# Changes to a minibinder against an ACT domain-containing protein

The target was an ACT domain-containing protein from Eubacteriales.

Target sequence: MFITQITVYLENNQGTLRSLTKLLAEHNIDMIALSIADTLHFGLARVLVREKDIEPAIAALRENGFMAKTNRVLCVGVQNQPAGLDSVLAIIEDSDISIEYMYSLNYILGSRALLVMRLSSEQMTSEQIAEMLDSKGVTLINQTEINRL

Starting binder: DTEEIALEELMEFFMDIDPDEFEEIIKKSKKNKGFLKRLAEVALEYAKRQNDEEVAEIARELLERIQ

Predicted starting complex, target first:
């Protein structure tokens, strides 16, 4: 039910993001998605790659002095129609689940728009959240499907 | 909360990282060395606030190695 995301910690200065993208390009690693967030102490690059590229990307990043790790996230397929995202958000809201962050992929799969979500709940584990969403008919995109984009 | 999640993931990194592997990252990061020390300092401070003595000790040890 989960896919693997790479998180890279960035200093908040000019040129750091370009260093990241240049390194991945030099290693012929295609980014399926890139999302940038800033916190009080550091920046975050959230990078999605195909499974075959996860270990090479982590190795290349660490060999070049980037602190990088993997983490699990959900990828949701929403109907590519006006109410598609809202119907998923309604289920999430009704279940008392917080969206910690979300970003879209620039891909359509089976007429669905794709969104990565990090979800949390005071009552449910990440696994329980995924199982609940699946049981309510939310389309969850797995790692094999991500690999074929 | 994006900030809290980011700090928790940072603590997870330090909990899971091999100290020798982190030291290699530091050696490879001539221009990022100060930033990596700052990340360990942030993790240490957050670990103290969460009363996570295991992460705090790991962060202290790593900071001593990179001085």
């Amino acid at each position: 039910m989960f896919i693997t995301q790479i998180t890279v910690y960035l200093e908040n200065n000019q040129g750091t993001l370009r260093s990241l993208t240049k390194l991945l390009a030099e290693h012929n690693i295609d980014m399926i998605a890139l999302s940038i967030a800033d916190t009080l102490h550091f920046g975050l690059a959230r990078v999605l790659v195909r499974e075959k590229d996860i270990e090479p990307a982590i190795a290349a990043l660490r060999e070049n002095g980037f602190m990088a790790k993997t983490n699990r996230v959900l990828c949701v397929g929403v109907q590519n129609q006006p109410a598609g995202l809202d119907s998923v958000l309604a289920i999430i809201e009704d279940s008392d689940i917080s969206i910690e962050y979300m970003y879209s992929l620039n891909y359509i799969l089976g007429s669905r728009a794709l969104l990565v979500m990090r979800l949390s709940s005071e009552q449910m584990t990440s696994e329980q959240i995924a199982e609940m969403l699946d049981s309510k008919g939310v389309t969850l995109i797995n790692q094999t499907e991500i690999n074929r984009l | 909360d994006t900030e809290e999640i980011a700090l928790e993931e940072l603590m997870e990194f330090f909990m899971d990282i091999d100290p020798d592997e982190f030291e290699e990252i530091i050696k490879k990061s001539k221009k990022n060395k100060g930033f990596l020390k700052r990340l360990a300092e942030v993790a240490l401070e957050y670990a103290k606030r969460q009363n996570d003595e295991e992460v705090a000790e790991i962060a202290r040890e790593l900071l001593e190695r990179i001085q």

All structures and effects on binding described here were computed by a predictive model, not measured at the bench.

## 1. Glu21→Ala

Glu21, on binder helix 2, lay against target Arg62 and formed a salt bridge with it. Alanine was predicted to leave binding essentially unchanged, so the starting design remained the parent. Ala21 made no lasting contact, suggesting that the bridge contributed little.

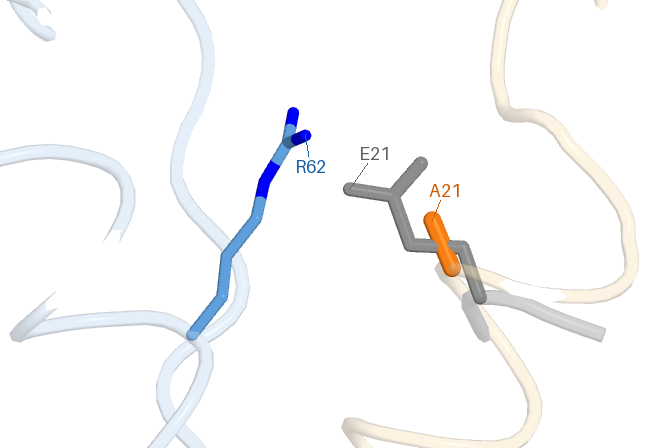
Glu21→Ala beside target Arg62, with the old side chain gray, the new one orange and the target blue. These views use one predicted model apiece and draw its polar contacts as dashes; the text goes by what most predictions agree on, which may be fewer bonds.

## 2. Glu3→Asp + Leu10→Asp

On binder helix 1, Glu3 touched target Thr39 and hydrogen-bonded to the Leu40 backbone, while Leu10 rested on target Tyr9 and Phe42. The pair was predicted to weaken binding greatly and was dropped. No reliable pose emerged; burying a carboxylate against aromatic rings was a plausible cause, though neither change was tested alone.

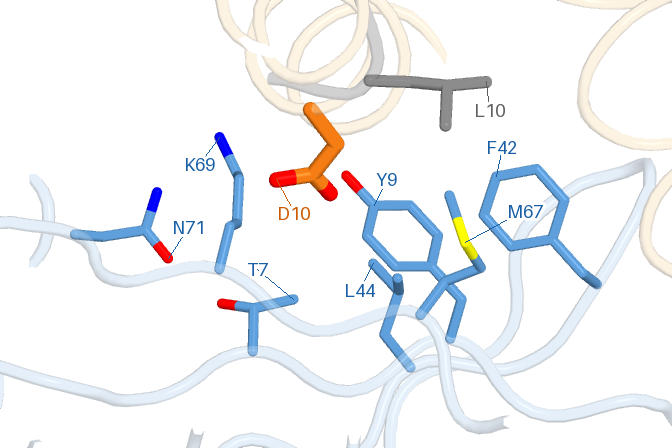
Binder Leu10→Asp near target Tyr9 and Phe42.

## 3. Glu3→Arg + Glu21→Ala + Phe35→Trp

Alongside the two glutamates, this variant replaced Phe35 of binder helix 3, which contacted target Tyr9, Leu10, Glu11 and Phe42. It was expected to reduce affinity, and the parent stayed. The binder's placement was uncertain, but since Glu21→Ala alone had been neutral, suspicion fell on the charge reversal or the larger ring.

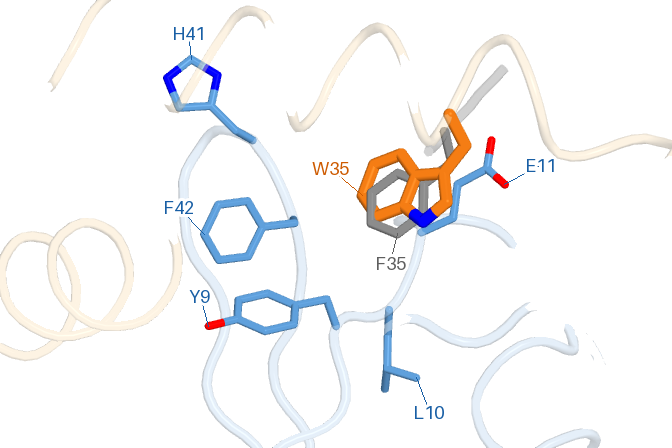
Phe35→Trp with target Tyr9, Leu10, Glu11 and Phe42.

## 4. Asp20→Ala + Leu39→Met

Binder Asp20 had no steady partner, whereas Leu39 sat against target Tyr9, Phe42 and Met67. Together the changes were predicted to strengthen binding, and both were kept. Met39 met the same residues, Ala20 remained off the interface, and binder Ser29 lost target Gly65. Flexible methionine may have fitted better, but the contacts did not settle this.

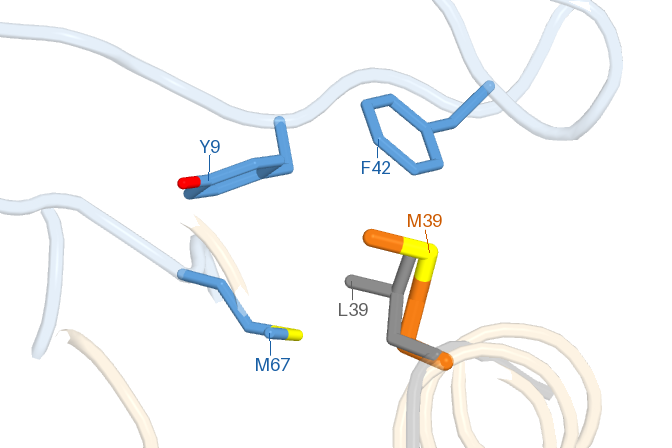
Leu39→Met against target Tyr9, Phe42 and Met67.

## 5. Met39→Tyr

Tyrosine next replaced the methionine on that same hydrophobic patch. This single change was expected to reduce affinity sharply, so Met39 stayed. The complex could not be modelled confidently; a site that accepted leucine and methionine probably lacked room for a rigid ring.

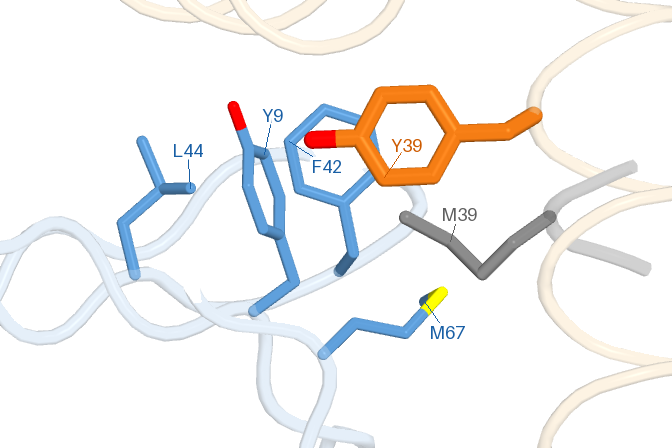
Met39→Tyr among target Tyr9, Phe42, Leu44 and Met67.

## 6. Ile25→Arg + Phe35→Tyr

Binder Ile25 touched target Arg62 and Gly65, while Phe35 reached from target Tyr9 to Phe42. Predicted to weaken binding, the variant was set aside. Arg25 contacted target Glu63 instead. Tyr35 hydrogen-bonded to the target's Tyr9 backbone, but both it and binder Leu10 lost target Phe42. Disturbed hydrophobic packing may have outweighed the new bond.

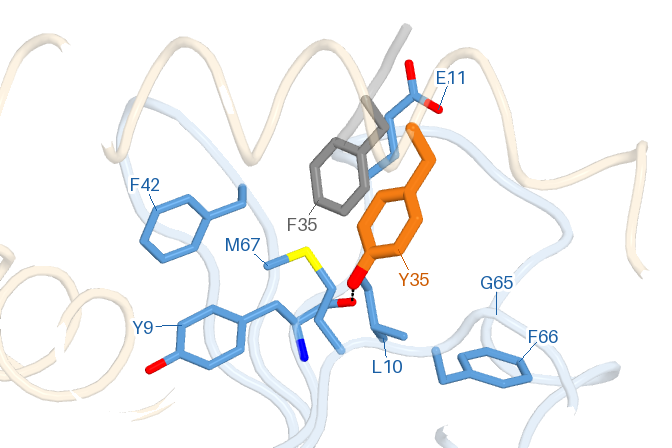
Phe35→Tyr near target Tyr9, Glu11 and Phe42.

## 7. Ile5→Asn

Binder Ile5 leaned on target Glu100. Asparagine was expected to enhance affinity and entered the parent. Asn5 only grazed Glu100, but salt bridges along helix 1 rearranged: binder Glu9 switched from target Arg118 to Arg46, and binder Glu12 from target Lys69 to Arg118. Binder Ala6 also gained target Thr39. The benefit may have come from reseating the helix or from removing a greasy group beside a carboxylate.

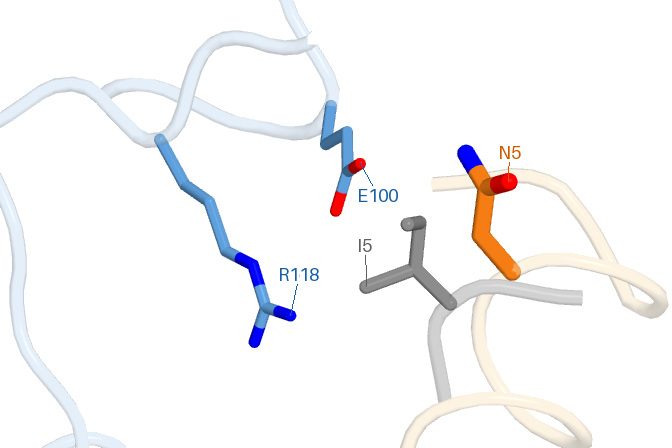
Ile5→Asn with target Glu100 and Arg118.

## 8. Ile66→Val

Ile66, on binder helix 4, had no persistent target contact. Shortening it made no appreciable difference to predicted binding, and isoleucine was retained. Valine likewise stayed clear of the target, which probably explained the indifference.

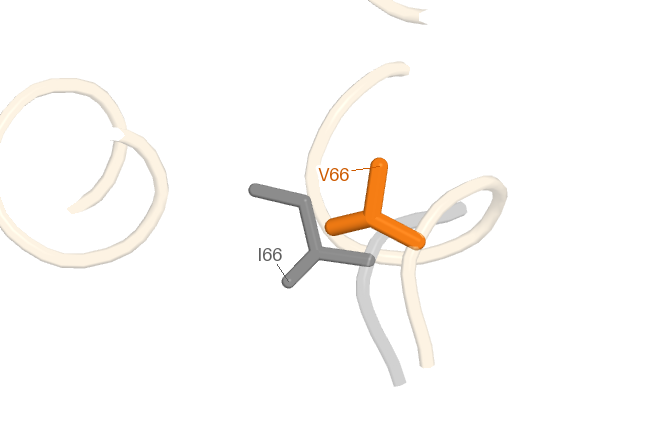
Ile66→Val, with no target residue close enough to draw.

## 9. Asp1→Gln + Glu3→Val

In this parent, binder Asp1 formed a salt bridge with target Arg46, and Glu3 held target Leu40. Expected affinity stayed level, and neither change was adopted. Gln1 hydrogen-bonded to Arg46, while Val3 lost contact, so the original interactions appeared dispensable.

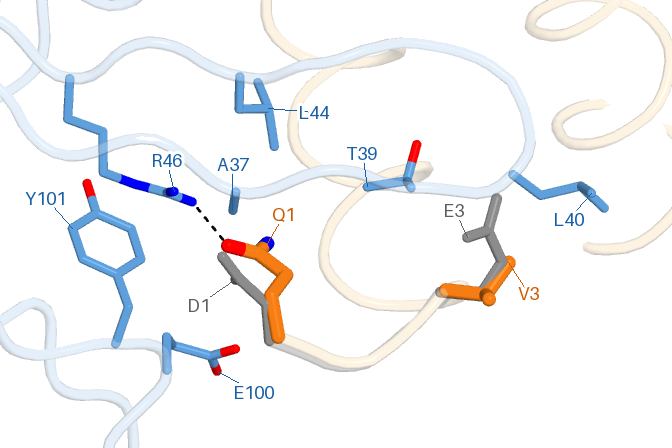
Asp1→Gln + Glu3→Val near target Leu40 and Arg46.

## 10. Ala6→Ile + Asp16→Trp

Binder Ala6 nestled against target Thr39 and Phe42, and Asp16 paired with target Lys69. The larger residues were predicted to weaken binding and were discarded. Ile6 added target Leu44, and Trp16 spread over target Arg62, Ala68 and Lys69. That packing apparently did not repay the loss of the salt bridge and of Glu3's hold on target Leu40.

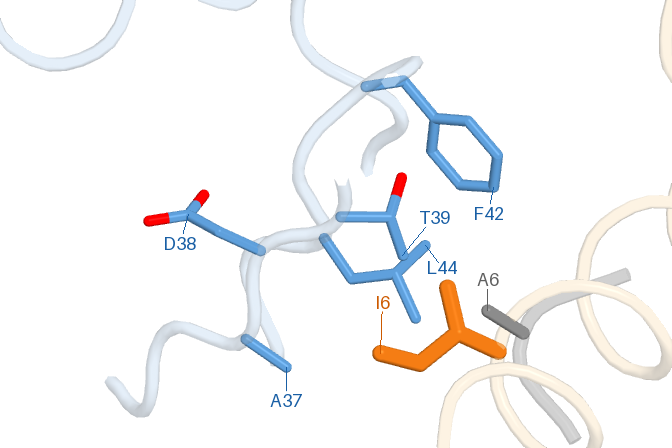
Ala6→Ile against target Thr39, Phe42 and Leu44.

## 11. Leu7→Tyr + Leu36→Asp + Met39→His

Binder Leu7 brushed target His41, Leu36 touched target Met67, and Met39 now contacted target His41, Phe42 and Met67. The combination was expected to reduce affinity severely, leaving the parent in place. Without a trustworthy pose the cause was uncertain, but polar groups on helix 3 seemed ill suited to this largely nonpolar surface.

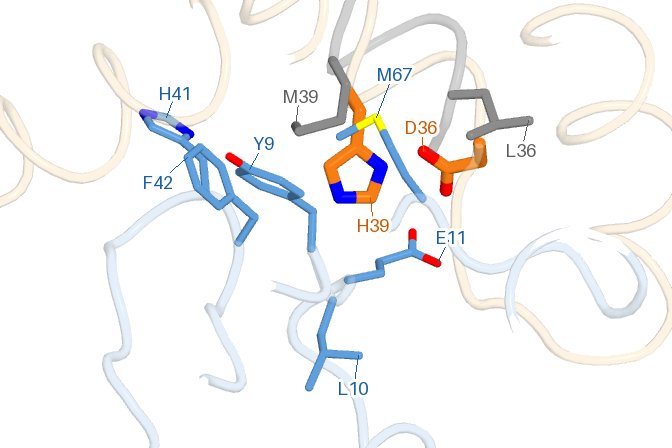
Leu36→Asp + Met39→His near target His41, Phe42 and Met67.

## 12. Asp1→Asn + Glu24→Thr

Binder Asp1 still paired with target Arg46, while Glu24 scarcely reached target Arg62. This variant was predicted to strengthen binding and became the parent. Asn1 let go of the target, but Thr24 met target Glu63. Binder Ile25 and Lys28 gained target Phe66 and Asn64, respectively, and Glu12 regained its bridge to target Lys69. Closer seating of helix 2 may have helped, though neither change could be credited separately.

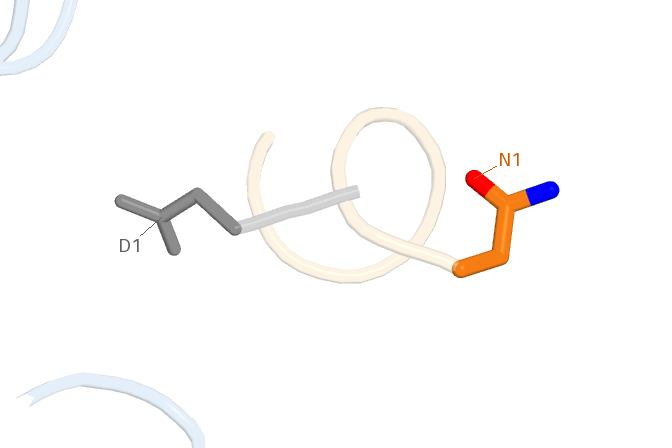
Asp1→Asn, with the old binder laid onto the new pose and no target residue within drawing range.

## 13. Thr2→Ser + Lys28→His

Binder Thr2 by now lacked a stable contact, and Lys28 lay along target Glu63 and Asn64. The changes were predicted to have little effect on binding and were not kept. Ser2 remained free and His28 kept lysine's partners. New contacts from binder Glu21 and Thr24 to target Arg62 seemingly added little.

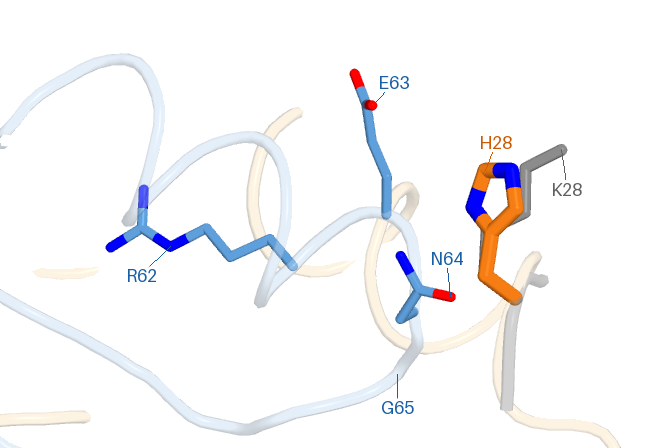
Lys28→His beside target Glu63 and Asn64.

## 14. Ala6→Glu + Glu12→Phe + Arg38→Tyr

Binder Ala6 faced target Thr39 and Phe42, Glu12 bridged target Lys69 and Arg118, and Arg38 paired with target Glu11. Replacing all three was expected to reduce affinity greatly, so the parent stood. The pose shifted: Glu6 formed a salt bridge with target Arg46, Tyr38 hydrogen-bonded to target His41, and Phe12 found no partner. Losing the original ion pairs and crowding position 6 could both have contributed.

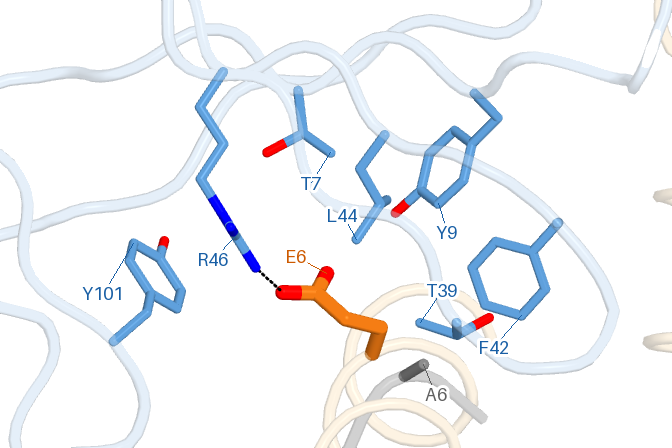
Ala6→Glu with target Phe42, Leu44 and Arg46.

## 15. Phe13→Gln + Ile25→Phe

Binder Phe13 covered target Tyr9, Met67, Ala68 and Lys69; Ile25 touched target Arg62, Gly65 and Phe66. The variant was predicted to weaken binding substantially and went no further. Gln13 hydrogen-bonded to the target's Ala68 backbone but abandoned Tyr9 and Met67, while Phe25 settled on target Phe66 and Met67. Lost aromatic packing at position 13 was a likely cost, although it was not isolated.

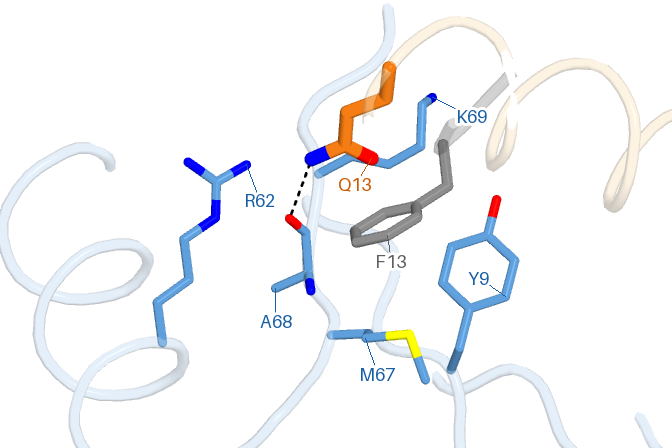
Phe13→Gln among target Tyr9, Met67, Ala68 and Lys69.

## 16. Ala6→Met + Ile25→Tyr

Binder Ala6, beside target Thr39 and Phe42, and Ile25, beside target Arg62, Gly65 and Phe66, were both enlarged. Doing so was expected to reduce affinity, and the parent was retained. Met6 reached across target Ala37 to Thr39 and Phe42 to Leu44, and Tyr25 hydrogen-bonded to the backbone of target Phe66 and Ala68. However, binder Glu3 lost target Leu40 and Glu12 lost its bridge to target Lys69, suggesting that the bulk displaced existing interactions.

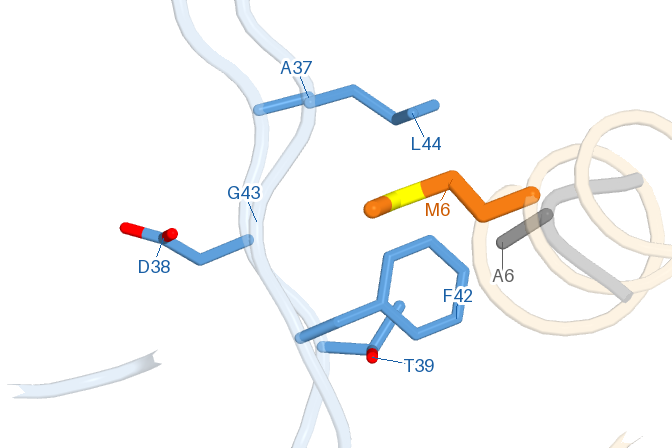
Ala6→Met near target Ala37, Thr39, Phe42 and Leu44.

## 17. Glu21→Tyr + Lys28→His + Asn32→Ala

Binder Glu21 and Asn32 only skimmed target Arg62 and Glu11, respectively, while Lys28 touched target Glu63 and Asn64. The trio was predicted to strengthen binding and was carried forward. Tyr21 lay against target Arg62 and hydrogen-bonded to the Phe66 and Ala68 backbone. His28 bonded to the target's Asn64 backbone and, like Ala32, touched Gly65. Binder Ile25 traded target Arg62 and Phe66 for Met67. Because His28 had appeared in a neutral variant, the gain probably needed at least one of its companions.

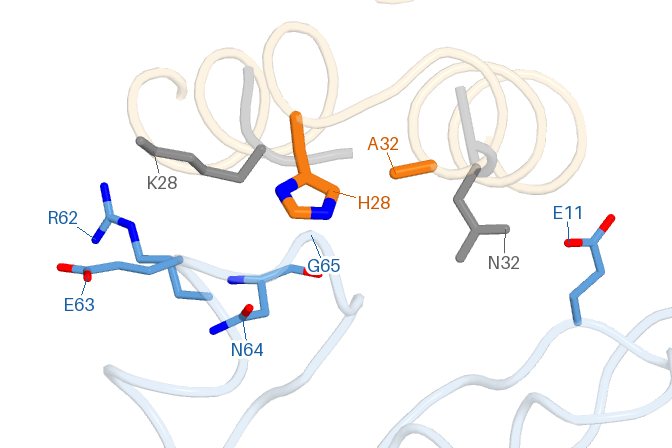
Lys28→His + Asn32→Ala with target Glu11, Asn64 and Gly65.

## The best design and what the target favored

Variant 17 was the best overall. Its accumulated changes, Asp1→Asn + Ile5→Asn + Asp20→Ala + Glu21→Tyr + Glu24→Thr + Lys28→His + Asn32→Ala + Leu39→Met, were expected to enhance affinity greatly over the start, and its interface was modelled confidently.

Final binder: NTEENALEELMEFFMDIDPAYFETIIKHSKKAKGFLKRMAEVALEYAKRQNDEEVAEIARELLERIQ

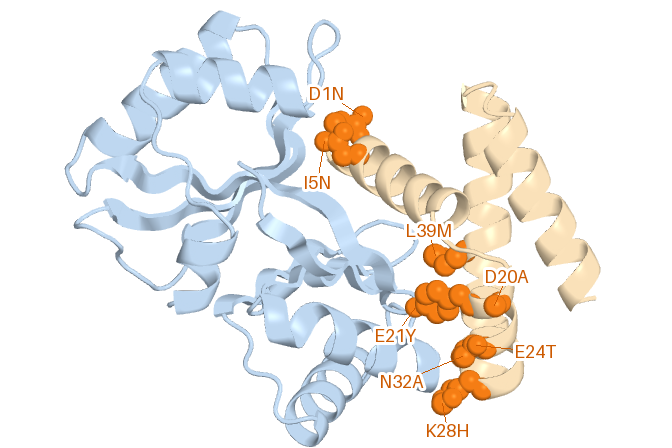
The final complex, with the target pale blue, the binder pale orange and side chains that differ from the start as orange spheres.

The predictions favored a hydrophobic centre over target Tyr9, Phe42 and Met67, supplied by binder Leu10, Phe13, Phe14, Phe35, Leu36 and a flexible, nonaromatic residue at 39. Complementary charges surrounded it: binder Glu9, Glu12 and Asp16 faced the target's Arg46, Lys69 and Arg118, and binder Arg38 faced target Glu11. Along target residues 62 to 68, the preferred combination offered backbone hydrogen bonds from binder Tyr21 and His28, with compact side chains at 24, 25 and 32. Binder positions 1 to 3 and 66 tolerated some change, and position 5 did better with polar asparagine than with isoleucine.

The clearest thing to avoid was tyrosine at binder position 39. On the less direct evidence of combined changes, the predictions also disfavored polar residues in the hydrophobic centre, larger side chains at 6, 25 or 35, and aromatic replacements for the charges at 12, 16 and 38, even when these brought new contacts.